Biochemist: The target is an RlpA-like double-psi beta-barrel domain-containing protein from Dothideomycetes, possibly just one domain of it.

Target sequence: MAASGTEYSGDLTWYDVGLGACGLTSVDGDHIVAISHVIFDAYSTGNPNTNPLCGKYVTITGKDGQAYQAKVVDRCVGCAEADLDLSHEFFNSVTSNGDGRVAGMSWTWN

Starting antibody Fv, numbered sequentially along each chain: VH: EVQLQQSGAELVKPGASVKLSCTASGFTITDYEIHWVKQRPEKGLEWIGRIIPLDGDTKYDPKFQDKATITADTSSNTAYLQLSSLTSEDTAVYYCAGERHNARGYWGQGTTLTVSS VL: DIQMTQSPASLSASVGETVTITCRASGNINKYLAWYQQKQGKSPQLLVYNANRLADGVPSRFSGSGSGTQYSLKINSLQPEDFGSYYCQHNDYTEFTFGGGTKLEIK

Folding the sequences together gives this model.
Amino acid sequence: MAASGTEYSGDLTWYDVGLGACGLTSVDGDHIVAISHVIFDAYSTGNPNTNPLCGKYVTITGKDGQAYQAKVVDRCVGCAEADLDLSHEFFNSVTSNGDGRVAGMSWTWN
Amino acid sequence: EVQLQQSGAELVKPGASVKLSCTASGFTITDYEIHWVKQRPEKGLEWIGRIIPLDGDTKYDPKFQDKATITADTSSNTAYLQLSSLTSEDTAVYYCAGERHNARGYWGQGTTLTVSS
Amino acid sequence: DIQMTQSPASLSASVGETVTITCRASGNINKYLAWYQQKQGKSPQLLVYNANRLADGVPSRFSGSGSGTQYSLKINSLQPEDFGSYYCQHNDYTEFTFGGGTKLEIK
Repeated sequence: MAASGTEYSGDLTWYDVGLGACGLTSVDGDHIVAISHVIFDAYSTGNPNTNPLCGKYVTITGKDGQAYQAKVVDRCVGCAEADLDLSHEFFNSVTSNGDGRVAGMSWTWN
Repeated sequence: EVQLQQSGAELVKPGASVKLSCTASGFTITDYEIHWVKQRPEKGLEWIGRIIPLDGDTKYDPKFQDKATITADTSSNTAYLQLSSLTSEDTAVYYCAGERHNARGYWGQGTTLTVSS
Repeated sequence: DIQMTQSPASLSASVGETVTITCRASGNINKYLAWYQQKQGKSPQLLVYNANRLADGVPSRFSGSGSGTQYSLKINSLQPEDFGSYYCQHNDYTEFTFGGGTKLEIK
């Protein structure tokens, strides 16, 4: 597993949430994240529901300076390694109503 | 409008190679996986492989590993399927399909490939 | 590698009947199963994903069910537009396997 304390910087985006690669169904506004396929697939077990990253949390530093917790529920194929894909309402909160893609957002593993 | 537009029908000789194209409009292929599917006459659907165009990662069904090469050109929003050493068994309709998080897909209209002497 | 066994291979039915098509997986596929409809001369279209969720715009006379290794597509009250071919697919983002298909013909 990635060590606690490693800081990532990447783009934040949002997507229409539903049943994710971890086997959980999410709704808009849930504090969840799809992480890049680069990170997710590095821990593949052959069954995405049993990926050890499923259910882990990240902490994102929002544009308002607040810490936001997000649970890993899904795999993002449109993400560069350190990008995060959020539910739409949650994205709006974290980015202070940013436009679709907000660059340079910091986050860490819990 | 959102669609995947595939290249036109091909008539080719055994032993040749062919490169089929699949161009997205209304969305960018770097947000998706692009899959290729084969369908021979009176046969079912066979998954060939897929590409993640953002970084070029590919995966193939073992049956097609020595037959097919999948590539993408993000500047033209186009994915490609190259088939080599063509035989009559390669005569089929070939579909591309785009997939993202929620398993919703866009399908191209299909390209008919005929391999004949 | 997961293999998908779809049955029956062909099926004749009349408008108004109810039919069931089945797929069996060689191992647990955890509801990562989709159903596609393909009408003559057309591209496949998604009907059901994640075993039991209807795709947008699909009539409620279609329903999917199952878990583990056994899955079904049920079509209640067949309509003329329902005749064609049906395929199940295991798609768990790491494996992508179609069943052999079912041709549904008008009796």

Structural biologist: Every structure and binding outcome we discuss is computed, and none is measured.

Biochemist: In the first trial, is VH His101 to Thr with VL Asn30 to Tyr harmful or helpful?

Structural biologist: Neither, by prediction. In CDR-H3, Thr101 keeps the histidine's contact with target Tyr15 and its hydrogen bond to the Arg75 backbone, but loses target Cys76 and the bonds to Asp74 and Asp85. VL Tyr30, like the asparagine, only grazes the target. We keep the starting sequence as the working design.

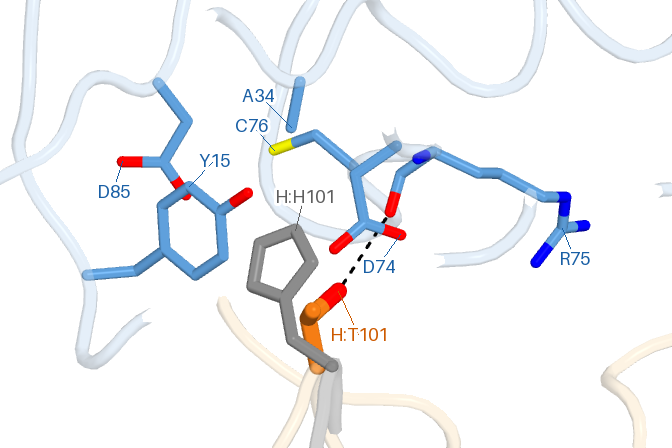
VH His101 to Thr near target Tyr15, Asp74, Arg75 and Asp85, with the old side chain gray, the new one orange and target residues blue. These views use one predicted model apiece and draw its polar contacts as dashes; the text follows the consensus of the predictions, so the two can differ.

Biochemist: Does VH Thr28 to Ser with VL Asn52 to Ala improve affinity?

Structural biologist: No, predicted affinity is steady. These CDR-H1 and CDR-L2 positions have no lasting target contact before or after, so neither change is kept.

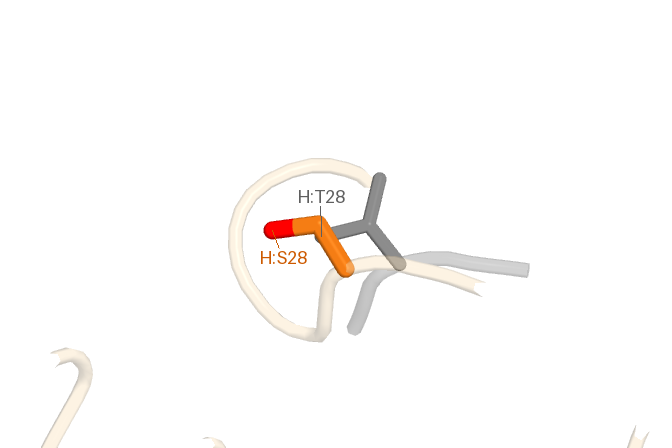
VH Thr28 to Ser, with no target residue close enough to draw.

Biochemist: Would VH Asp31 to Tyr be preferred over the working design?

Structural biologist: No, neither is predicted to bind better. The CDR-H1 aspartate skims target Val77 and Gly78, whereas the ring lies against target Arg101. VH Leu54 trades target Gly78 for Ala80, and VL Tyr93 reaches target Arg75. The reshuffle brings no evident gain, so Asp31 stays.

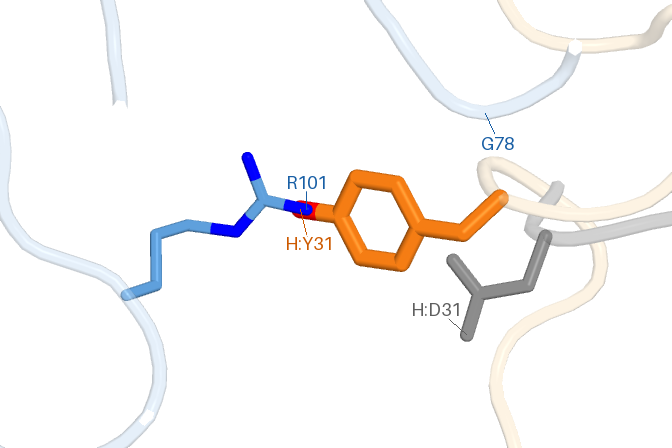
VH Asp31 to Tyr near target Gly78 and Arg101.

Biochemist: Judge VH Ile52 to Arg: does binding drop?

Structural biologist: Yes, predicted binding drops sharply. Ile52 in CDR-H2 rests against target His37 and Val77, and with arginine the model cannot place the antibody reliably. A long, charged side chain probably suits this spot poorly, especially with target Arg75 nearby. We keep isoleucine.

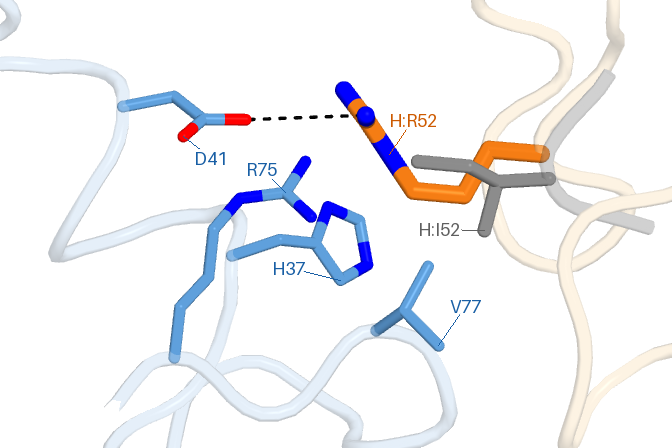
VH Ile52 to Arg near target His37, Asp41, Arg75 and Val77.

Biochemist: Does VL Arg53 to Pro with VL Asp92 to Ser give a tighter or a looser binder?

Structural biologist: Neither; modelled affinity is about the same. Position 53 in CDR-L2 has no steady contact either way. In CDR-L3, Ser92 gives up the aspartate's contact with target Pro48, while VL Tyr93 gains a hydrogen bond to target Asp74, which may compensate. The working design stands.

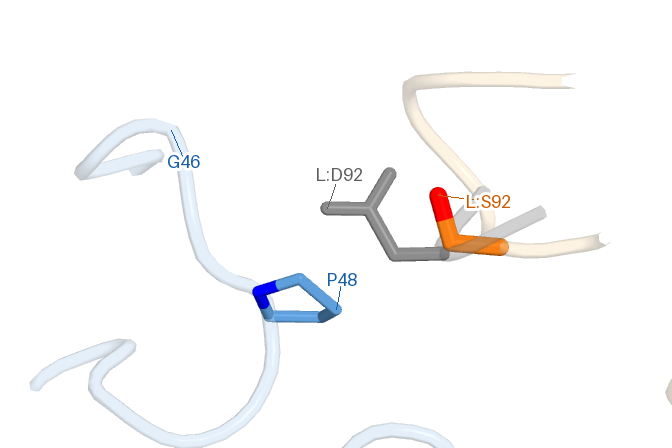
VL Asp92 to Ser near target Gly46 and Pro48.

Biochemist: Is VH Thr30 to Glu with VH Ile52 to Tyr harmful or helpful?

Structural biologist: Very harmful, the prediction says, and no dependable complex emerges. Thr30 only brushes target Val77 and Gly78, while Ile52 sits against them more firmly at Val77 and also meets target His37. Since arginine fares badly at 52 too, I suspect limited room there, though this pair cannot prove it. Both changes are dropped.

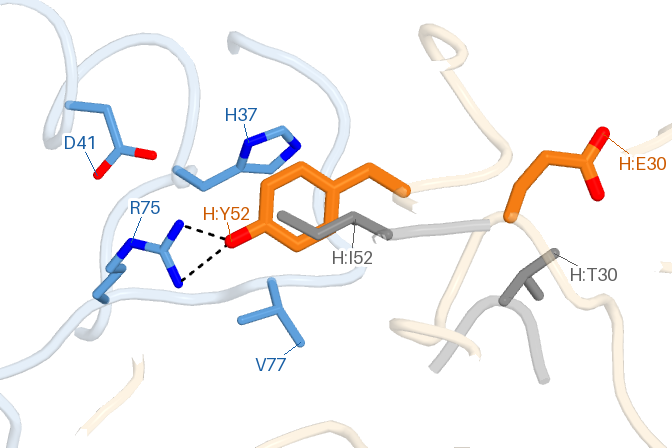
VH Ile52 to Tyr and VH Thr30 to Glu near target His37, Asp41, Arg75 and Val77.

Biochemist: Does VL Lys31 to Ile with VL Tyr93 to Phe improve affinity?

Structural biologist: Yes, predicted affinity improves. Lys31 in CDR-L1 has no steady partner, but isoleucine settles against target Leu19. Phe93 in CDR-L3 keeps the tyrosine's contact with target Ala21 while shedding the hydroxyl. Both plausibly suit this nonpolar target loop, though this trial cannot divide the credit. Both enter the working design.

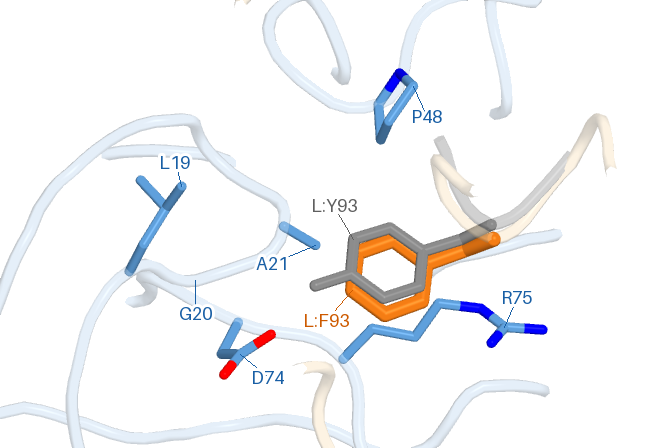
VL Tyr93 to Phe near target Leu19, Gly20, Ala21, Pro48 and Arg75.

Biochemist: Would VH Asp31 to Ser with VH Asp55 to Tyr be preferred?

Structural biologist: No, the working design is predicted to bind far better, and it stays. Position 31 remains peripheral. In CDR-H2, Asp55 hydrogen-bonds to target His37; Tyr55 instead lies across target His37, Val38 and Ala80 and bonds to the Glu81 backbone. VH Asp57 also loses His37. The aspartates' hold on that histidine may matter more than extra surface, but Ser31 could share the blame.

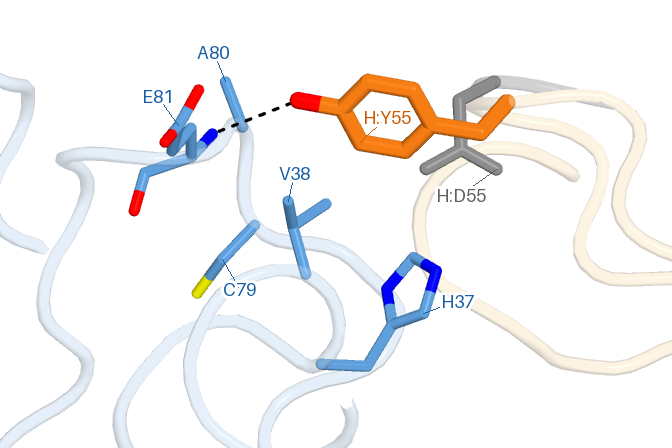
VH Asp55 to Tyr near target His37, Val38, Ala80 and Glu81.

Biochemist: Judge VH Leu54 to Arg with VH Asn102 to His: does binding drop?

Structural biologist: No, it climbs in the model. Arg54 in CDR-H2 keeps the leucine's contacts with target Gly78 and Cys79, extends to Ala80 and hydrogen-bonds to the Gly78 backbone. That may outweigh its nearness to the positive target Arg101. In CDR-H3, position 102 only grazes the target either way, and VH His101 loses its bond to target Asp74. Neither change is tested alone, and both carry forward.

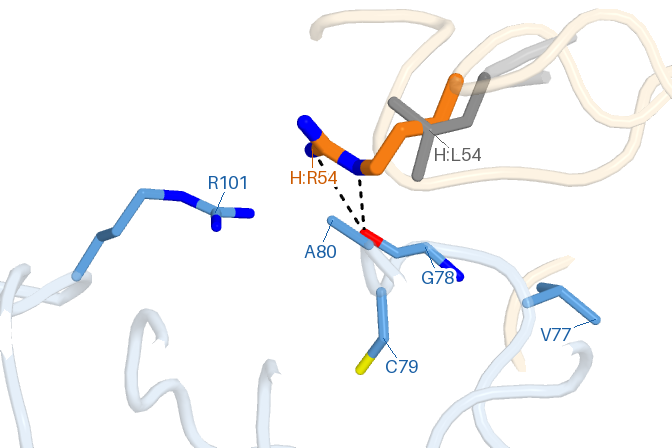
VH Leu54 to Arg near target Gly78, Cys79, Ala80 and Arg101.

Biochemist: Is the variant with VH Tyr32 to Met and VH Glu33 to Tyr tighter or looser?

Structural biologist: Much looser, by prediction, with no trustworthy placement on the target. In CDR-H1, Tyr32 only skims target Val77, but Glu33 leans on it and forms a salt bridge with target Arg75. Replacing that acid with a bulky ring is the likelier cause, although the changes are not separated. We keep neither.

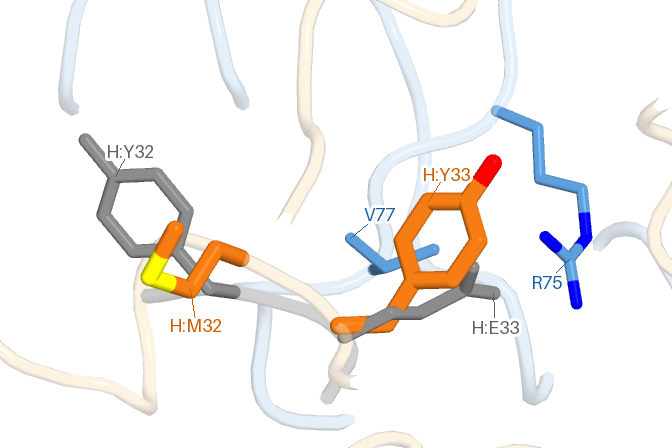
VH Glu33 to Tyr and VH Tyr32 to Met, overlaid on the earlier design's pose near target Arg75 and Val77.

Biochemist: Is changing VL Phe93 back to Tyr harmful or helpful?

Structural biologist: Harmful, the model says. Tyrosine keeps target Ala21 and adds Phe40, Pro48 and Arg75, while VH Arg100 loses its hydrogen bond to the target Trp14 backbone. The hydroxyl may be costly to bury, or may shift the fit. This single change supports a role for Phe93 in the earlier gain, and it stays.

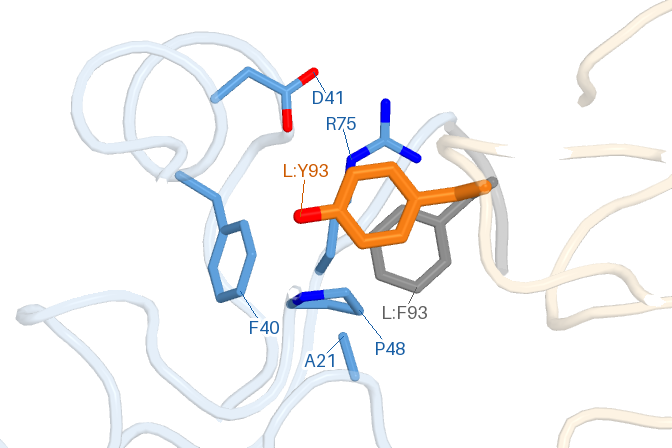
VL Phe93 to Tyr near target Ala21, Phe40, Pro48 and Arg75.

Biochemist: Does VL Phe93 to Lys improve affinity?

Structural biologist: No, predicted affinity falls steeply. Lysine still touches target Ala21, and its backbone hydrogen-bonds to target Arg75, but it brings a positive charge near that arginine and removes the ring. Taken with tyrosine, this suggests a site that prefers a nonpolar side chain. Phe93 remains.

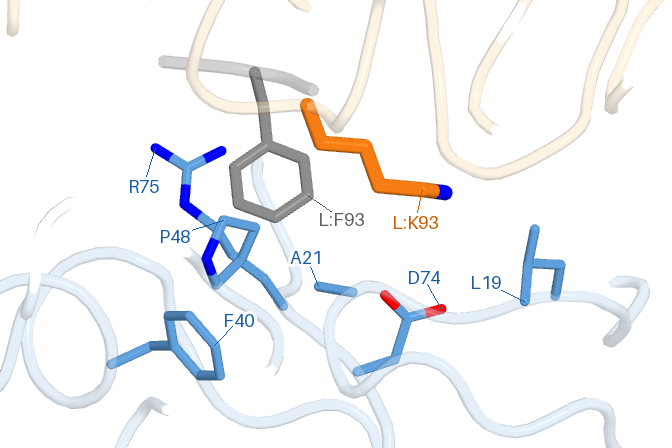
VL Phe93 to Lys near target Ala21, Phe40, Asp74 and Arg75.

Biochemist: Would VH Asp55 to Arg with VL Tyr32 to Phe be preferred?

Structural biologist: No, the working design is far ahead in predicted binding, and the variant has no reliable pose. VH Asp55 bonds to target His37. VL Tyr32, in CDR-L1, covers target Leu19 and hydrogen-bonds to Asn49 and the backbone of Gly20 and Ala21. Reversing the charge or deleting the hydroxyl could each explain the loss, so neither is kept.

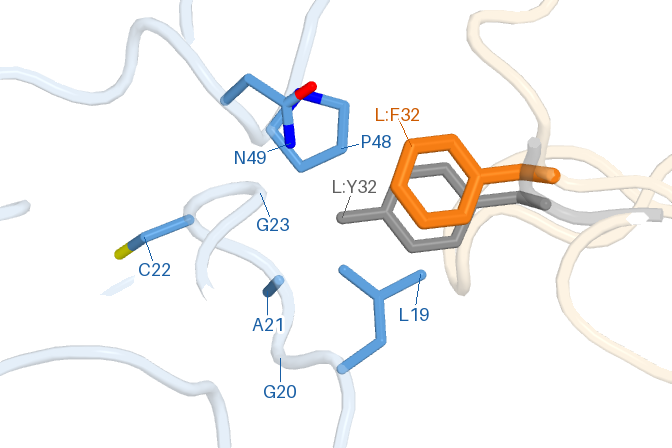
VL Tyr32 to Phe, overlaid on the earlier design's pose near target Leu19, Gly20, Ala21 and Asn49.

Biochemist: Judge VH Arg100 to Phe: does binding drop?

Structural biologist: Yes, heavily, in the prediction. This CDR-H3 arginine forms a salt bridge with target Asp85 and a hydrogen bond to the Trp14 backbone. Phenylalanine can make neither, and resting on target Tyr15 seems a poor substitute. Arg100 stays.

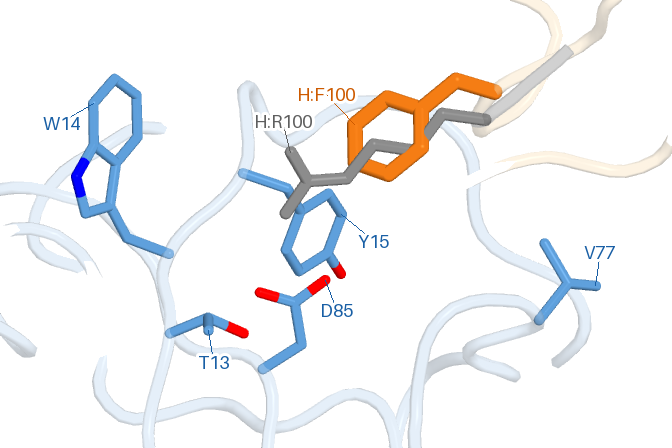
VH Arg100 to Phe near target Trp14, Tyr15 and Asp85.

Biochemist: Does VL Thr94 to Tyr make a tighter or a looser binder?

Structural biologist: Tighter, as modelled. The CDR-L3 threonine has no steady contact, whereas tyrosine reaches target Asp41, Pro48 and Arg75 and hydrogen-bonds to Asp41, on a helix. VH Arg104 also gains a bond to the target Asp16 backbone. These gains seem to outweigh the losses: VH Glu33's salt bridge to target Arg75, VL Tyr32's bond to target Ala21 and VL Asp92's contact with target Pro48. Tyr94 joins the working design.

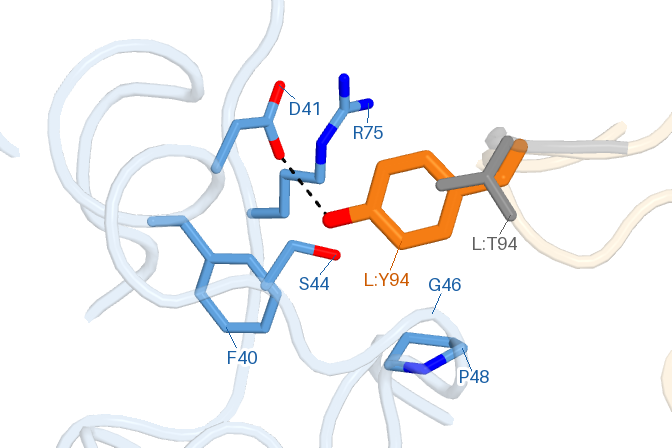
VL Thr94 to Tyr near target Asp41, Pro48 and Arg75.

Biochemist: Is VH Thr30 to Leu harmful or helpful?

Structural biologist: Neither, computationally. Threonine brushes target Val77 and Gly78, and leucine only Gly78. This edge of CDR-H1 seems to offer little to grip, so Thr30 stays.

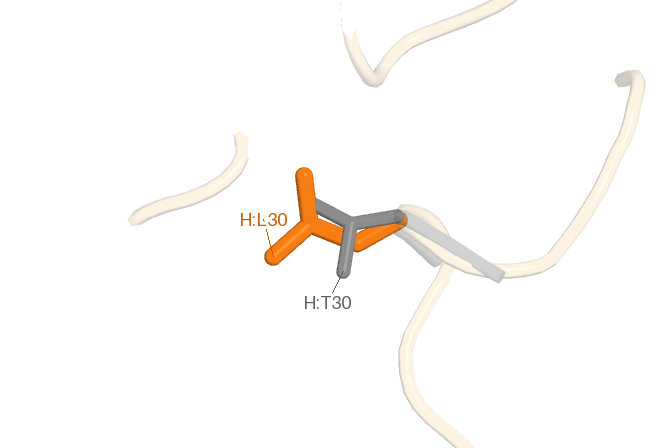
VH Thr30 to Leu, with no target residue close enough to draw.

Biochemist: Does VL Tyr94 to Trp improve affinity?

Structural biologist: No, predicted affinity drops. Tryptophan touches target Asp41, Ser44 and Pro48, but loses the Asp41 hydrogen bond and the Arg75 contact, and VL Phe93 leaves target Gly20. The interactions that Tyr94 displaces all return without making up the difference, which suggests that its hydroxyl and fit matter more than ring size. We keep tyrosine.

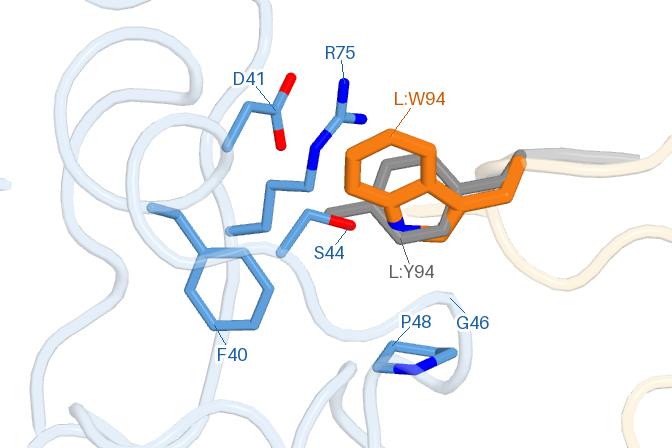
VL Tyr94 to Trp near target Asp41, Ser44, Pro48 and Arg75.

Biochemist: Which design is best overall?

Structural biologist: The one carrying VH Arg54 and His102 with VL Ile31, Phe93 and Tyr94. It is predicted to bind far better than the start, with a confidently modelled interface.

Its sequence is: VH: EVQLQQSGAELVKPGASVKLSCTASGFTITDYEIHWVKQRPEKGLEWIGRIIPRDGDTKYDPKFQDKATITADTSSNTAYLQLSSLTSEDTAVYYCAGERHHARGYWGQGTTLTVSS VL: DIQMTQSPASLSASVGETVTITCRASGNINIYLAWYQQKQGKSPQLLVYNANRLADGVPSRFSGSGSGTQYSLKINSLQPEDFGSYYCQHNDFYEFTFGGGTKLEIK

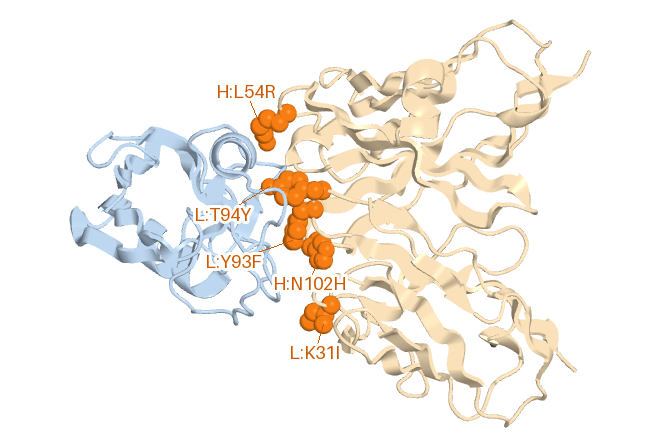
The whole final complex, with the target pale blue, the binder pale orange and side chains that differ from the start as orange spheres.

Biochemist: So what does this target want from a binder?

Structural biologist: Single changes give the firmest lessons. The predictions favor arginine at VH 100 to pair with target Asp85, a compact hydrophobic isoleucine at VH 52 against target His37 and Val77, a nonpolar phenylalanine at VL 93 by target Gly20 and Ala21, and tyrosine at VL 94 to bond with target Asp41.

On the weaker evidence of paired changes, they favor VL Ile31 and Tyr32 on the target's Leu19 loop, VH Arg54 along target Gly78 to Ala80, VH Asp55 at target His37, and VH Glu33 by target Val77, even without its salt bridge.

They argue against long or bulky residues at VH 52, losing the charge at VH 100, polar or charged groups at VL 93, and tryptophan at VL 94. Changes at the margins, such as VH 28 and VL 52 or 53, show no benefit, and touching more of the target does not by itself improve predicted binding.